Q: How can a small protein grip a site where greasy side chains lie among charged ones? It has to cover the first kind without stranding the second away from water. The target is a DUF4258 domain-containing protein from unclassified Euryarchaeota, possibly a single domain of it.

Target sequence: MIIYKDLKKLKEDVTKLIQDSQYIIQWHHIKPLHPEIEKIDVISTLLYGKYAVDKHVEWRYLSWSKLTLRKKLVRVVFEVRKNNGKKIIVVTAFEEE

Starting minibinder, 75 residues: QNWTEKEKEKRVEKLFDELGKIFGKEAVKDSKKKVVEFTKMAAKNPILKRILQFYIKEMEKEVKANKSKHSLFFN

A: Every structure here is computed, and every verdict on binding is a prediction from a modelled interface, not a measurement. Mutations are always in the binder, and I label the target's residues as such. The starting design has no reliable placement on the target.

Q: Does Phe38Tyr with Tyr55Phe weaken or strengthen the association?

A: It is predicted to weaken it. Helix 2 gains a hydroxyl and helix 3 loses one, but neither design docks convincingly, so contacts cannot say why.

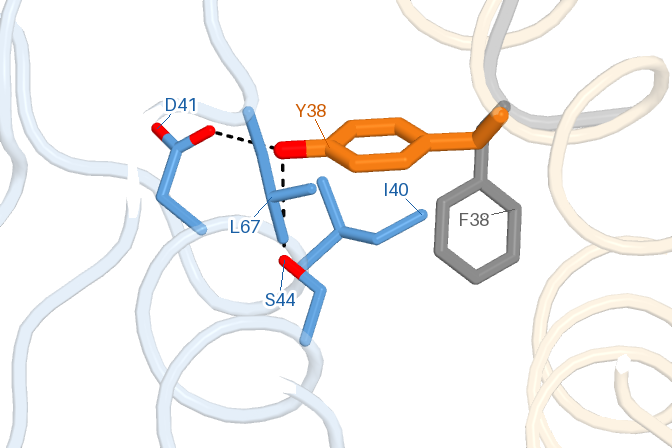
Phe38Tyr near target Ile40, Ser44 and Leu67, with the old binder laid onto the new pose, the old side chain gray, the new orange and target residues blue. Throughout, dashed lines are the polar contacts of just the one model drawn; some don't hold up in repeat predictions, and the text doesn't count them.

Q: Is Leu48Phe with Ile51Leu likely to make the binder stickier?

A: No, it is predicted to be less sticky. Both helix 3 positions stay greasy while changing shape, and the placement remains uncertain.

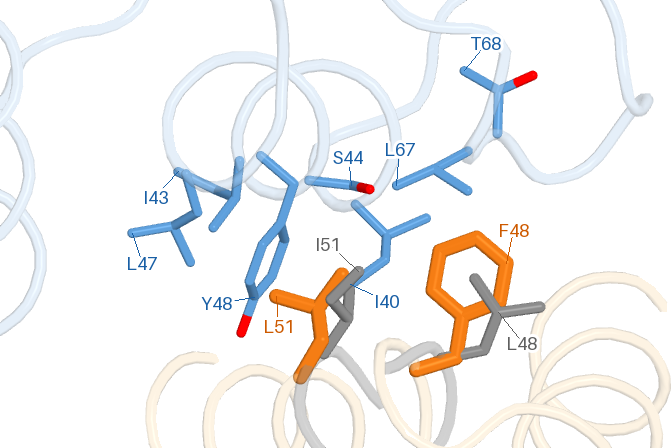
Leu48Phe and Ile51Leu with target Ile40, Ser44, Tyr48 and Leu67.

Q: Might Ile47Tyr with Tyr55Met bind more poorly?

A: Yes, poorer binding is expected. Helix 3 gains a ring at one position and loses one at another, with no dependable contacts to interpret.

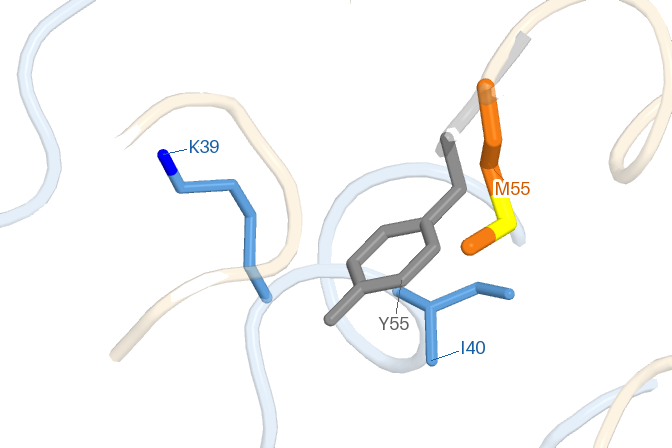
Tyr55Met beside target Lys39 and Ile40.

Q: Does Lys34Thr with Tyr55Val lose or gain affinity?

A: It loses predicted affinity. Small branched side chains replace a positive charge on helix 2 and a ring on helix 3, and the binder still finds no clear seat.

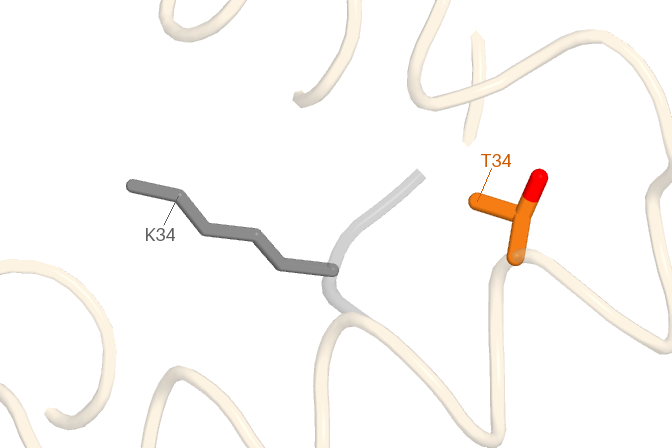
Lys34Thr, with the old binder laid onto the new pose and no target residue close enough to draw.

Q: Rank Phe38Leu against the starting design: which binds more strongly?

A: The starting design, by prediction. This lone mutation suggests that a ring is useful here on helix 2, though no trustworthy pose shows why.

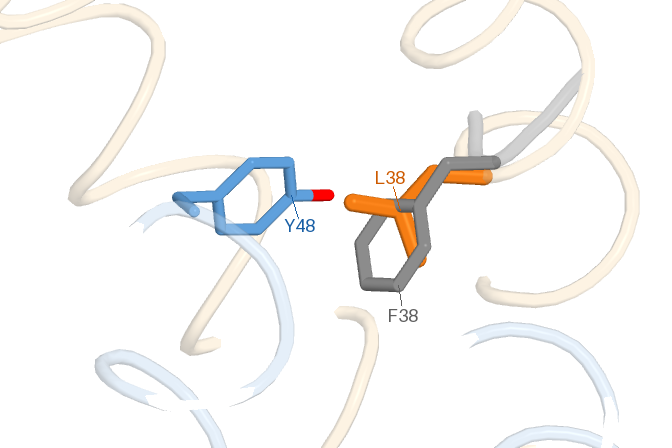
Phe38Leu and target Tyr48, with the old binder laid onto the new pose.

Q: Does Met41Asp with Met59Asp weaken or strengthen the association?

A: It weakens the modelled association. Aspartate is a poor helix former and costly to bury, which might matter in helices 2 and 3, but the docking stays unresolved.

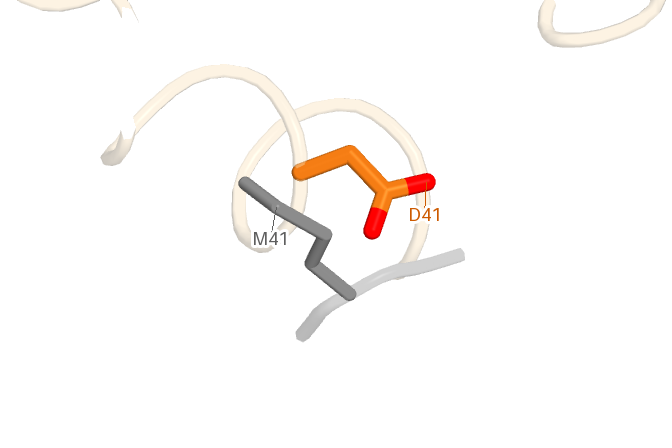
Met41Asp, with the old binder laid onto the new pose and no target residue within drawing range.

Q: Is Ser31Ala with Phe54Met likely to make the binder stickier?

A: No, it is expected to be less sticky. Helix 2 loses a hydroxyl and helix 3 a ring, again without a credible pose. The starting design remains the best design so far.

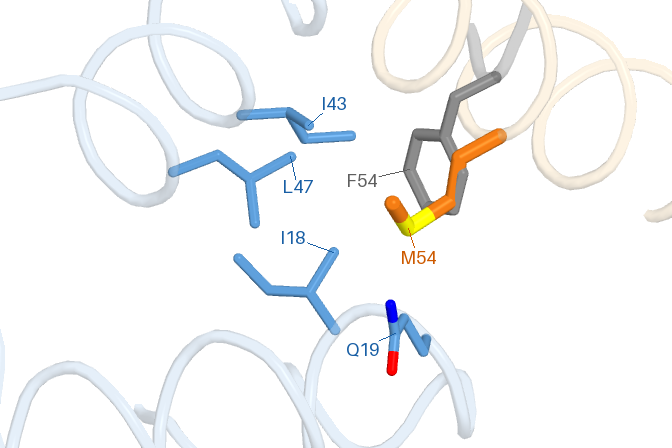
Phe54Met with target Ile18, Gln19, Ile43 and Leu47.

Q: Might Glu5Ile with Phe38Tyr bind more poorly?

A: No, better binding is predicted, and both mutations are kept. The binder now has a definite pose, with Tyr38 on helix 2 resting against target Ile40, a suitably greasy partner for a ring. Ile5 on helix 1 makes no lasting contact. Still, Tyr38 cannot take sole credit, since it comes paired here and fares worse alongside Tyr55Phe.

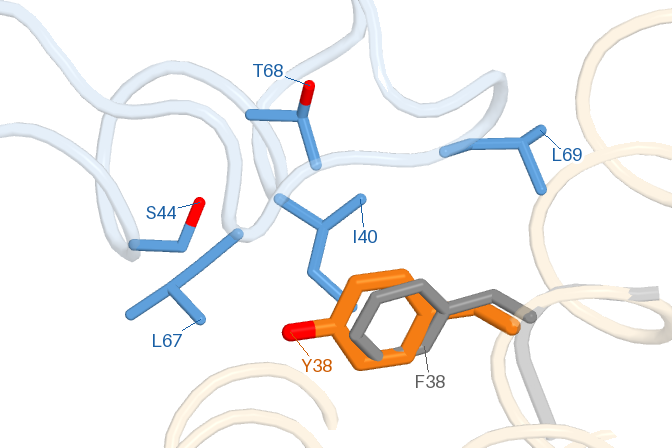
Phe38Tyr with target Ile40, Leu67, Thr68 and Leu69.

Q: Does Met41Gln with Leu48Lys lose or gain affinity?

A: It gains predicted affinity, and both carry forward. On helix 2, Met41 lies against target Leu69, whereas Gln41 hydrogen-bonds to that residue's backbone and leans on target Lys71. On helix 3, Leu48 only grazes target Leu67, while Lys48 packs against it.

Elsewhere, Tyr38 adds contact with target Thr68, Ile47 with target Leu67, and Ile51 with target Ile40, although Lys34 loses a hydrogen bond to the backbone of target Glu36. Long side chains with polar tips plausibly suit this target loop, which offers both hydrocarbon and accessible backbone.

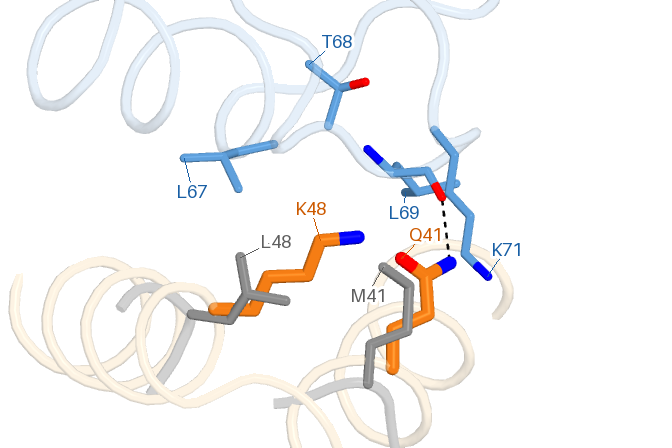
Met41Gln and Leu48Lys with target Leu67, Thr68, Leu69 and Lys71.

Q: Rank Lys34Phe with Leu52Tyr against the best design so far: which binds more strongly?

A: The best design so far, by a wide predicted margin. Lys34 forms a salt bridge with target Glu38, hydrogen-bonds to the backbone of target Pro35 and touches target Leu69. Phenylalanine removes a like charge near target Lys31, but can make neither polar interaction. Leu52 on helix 3 merely brushes target Ile40, and tyrosine may be too bulky there. The variant has no reliable pose, and either mutation could be responsible.

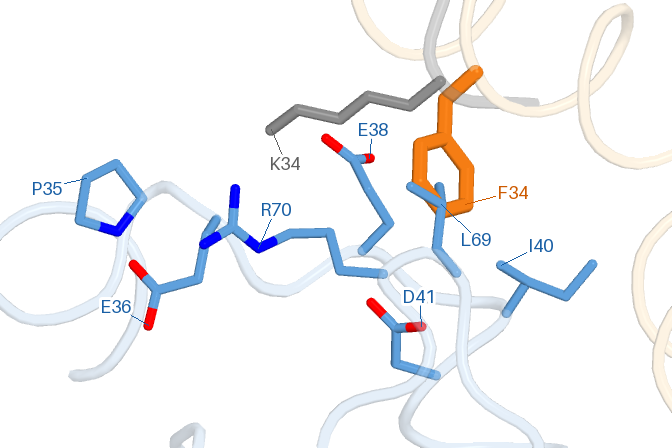
Lys34Phe near target Pro35, Glu38 and Leu69, with the variant laid onto the earlier design's pose.

Q: Does Val63Thr weaken or strengthen the association?

A: It strengthens the modelled association and is kept. Neither side chain at this helix 3 position steadily touches the target. Binder Glu58 newly rests against target Tyr23, so the effect may be indirect.

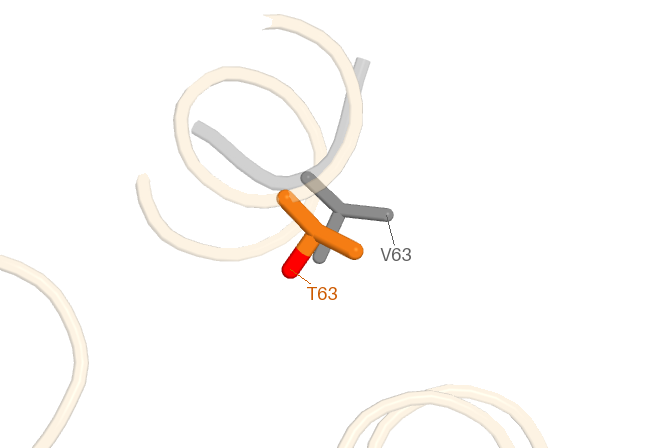
Val63Thr, with no target residue close enough to draw.

Q: Is Ile51Thr likely to make the binder stickier?

A: No, it is predicted to be far less sticky. From helix 3, Ile51 nestles among target Ile40, Ser44, Tyr48 and Leu67. With threonine, the placement becomes uncertain. Probably the smaller side chain underfills this largely greasy patch and brings a hydroxyl that is hard to satisfy.

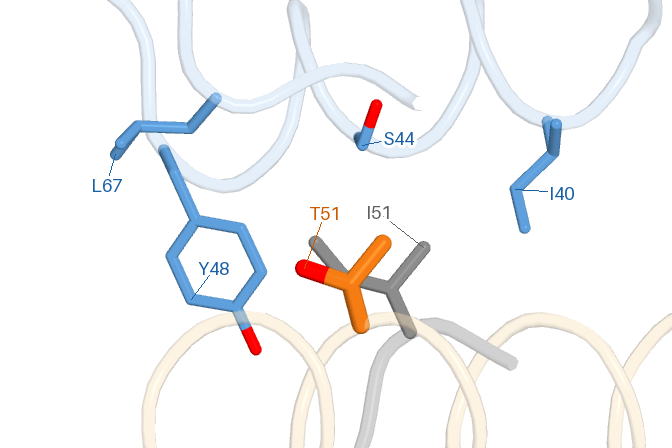
Ile51Thr with target Ile40, Ser44, Tyr48 and Leu67.

Q: Might Arg50Lys with Phe54Ile bind more poorly?

A: No, it is expected to bind better, and both helix 3 mutations stay. Arg50 hydrogen-bonds to target Tyr48, which Lys50 hardly reaches. Phe54 contacts target Ile18, Gln19 and Ile43, whereas Ile54 sits against target Leu47. Binder Lys61 gains a hydrogen bond to the backbone of target Gln19. Smaller side chains may let the helix settle differently, but the contacts alone do not clearly explain the gain.

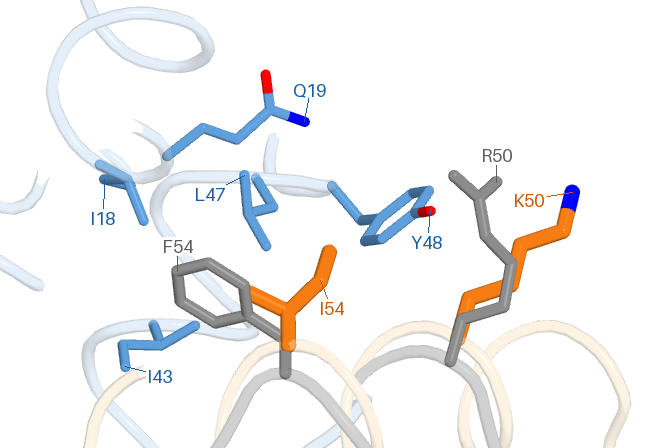
Arg50Lys and Phe54Ile with target Ile18, Gln19, Ile43, Leu47 and Tyr48.

Q: Does Gln41Glu with Ile51Leu lose or gain affinity?

A: It loses a great deal of predicted affinity and no longer docks convincingly. Unlike Gln41, charged glutamate has no side-chain hydrogen to donate to the backbone of target Leu69. Leucine branches differently from Ile51 and may fit less well among target Ile40, Ser44, Tyr48 and Leu67. Neither explanation is tested alone.

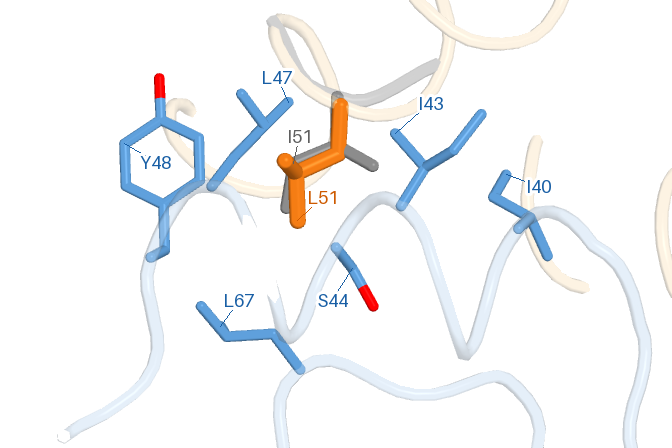
Ile51Leu near target Ile40, Ser44, Tyr48 and Leu67, with the variant laid onto the earlier design's pose.

Q: Rank Gln41Met with Lys48Leu against the best design so far: which binds more strongly?

A: The best design so far is computed to be stronger. Restoring methionine trades the backbone hydrogen bond at target Leu69, and the contact with target Lys71, for simple packing against that leucine. Leu48 still meets target Leu67. Lys34 regains its bond to the backbone of target Glu36, but Tyr38 loses target Thr68, and Ile51 loses target Ile40 and Leu67. This supports Gln41 and Lys48 as a pair.

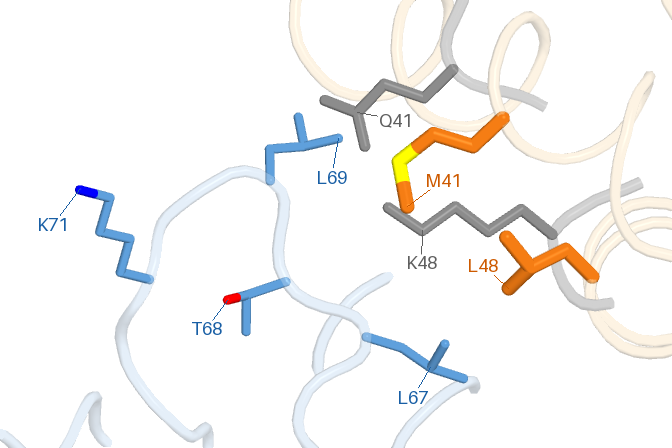
Gln41Met and Lys48Leu with target Leu67, Thr68, Leu69 and Lys71.

Q: Does Ile22Val with Tyr55Phe weaken or strengthen the association?

A: It is predicted to strengthen it, and both are kept. Position 22 on helix 1 has no persistent target contact either way. Phe55, like Tyr55, lies against target Lys39 and Ile40, so that contact seems not to need the hydroxyl. Glu37 now meets target Leu69, and Lys48 hydrogen-bonds to the backbone of target Thr68. Meanwhile, Ser31 loses its hydrogen bond to target Glu38, and Ile51 its contact with target Ile40. Tyr55Phe also appears in the weaker first variant, so its partner mutation or the surrounding design may matter.

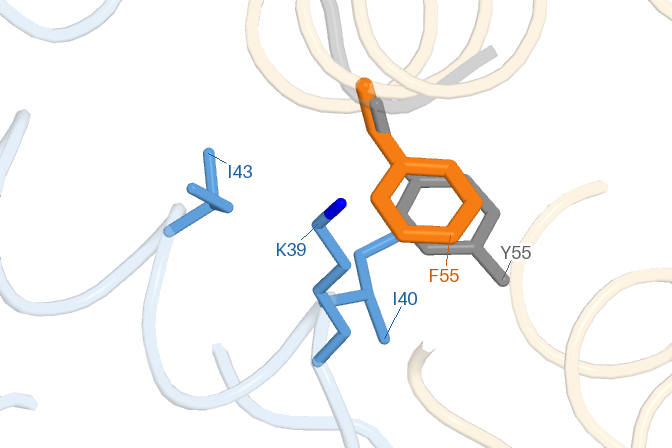
Tyr55Phe with target Lys39, Ile40 and Ile43.

Q: Which design is best overall?

A: This last variant, which has a confidently modelled interface and is predicted to bind far better than the start. It carries Glu5Ile, Ile22Val, Phe38Tyr, Met41Gln, Leu48Lys, Arg50Lys, Phe54Ile, Tyr55Phe and Val63Thr.

Final sequence: QNWTIKEKEKRVEKLFDELGKVFGKEAVKDSKKKVVEYTKQAAKNPIKKKILQIFIKEMEKETKANKSKHSLFFN

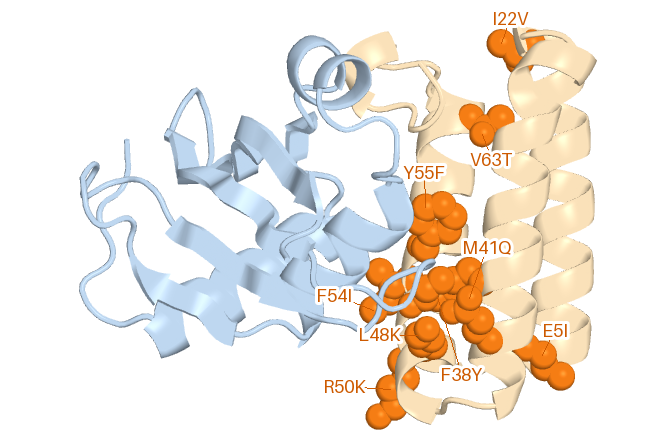
The final complex, with the target pale blue, the binder pale orange and side chains that differ from the start as orange spheres.

Q: What does this target want from a binder?

A: The predictions favor a greasy centre on helix 3. Ile51 meets target Ser44, Tyr48 and Leu67, with Ile47 sharing the last two. Ile54 covers target Leu47, and the Phe55 ring covers target Lys39 and Ile40.

Along the target loop, they favor side chains that both pack and hydrogen-bond to backbone: Tyr38 bonds to target Leu67, Lys48 to target Thr68, and Gln41 to target Leu69. Around the edge, they favor opposite charges, pairing Lys34 with target Glu38 and Glu62 with target Lys39. Further hydrogen bonds run from Glu58 to target Ser21 and Tyr23, and from Lys61 to the backbone of target Gln19.

The clearest thing to avoid is a small polar side chain at binder position 51, and leucine at 38 also fares worse by itself. Evidence from paired mutations, which is less certain, argues against an acid at 41, leucine at 51, replacing Lys34 or removing the ring at 55.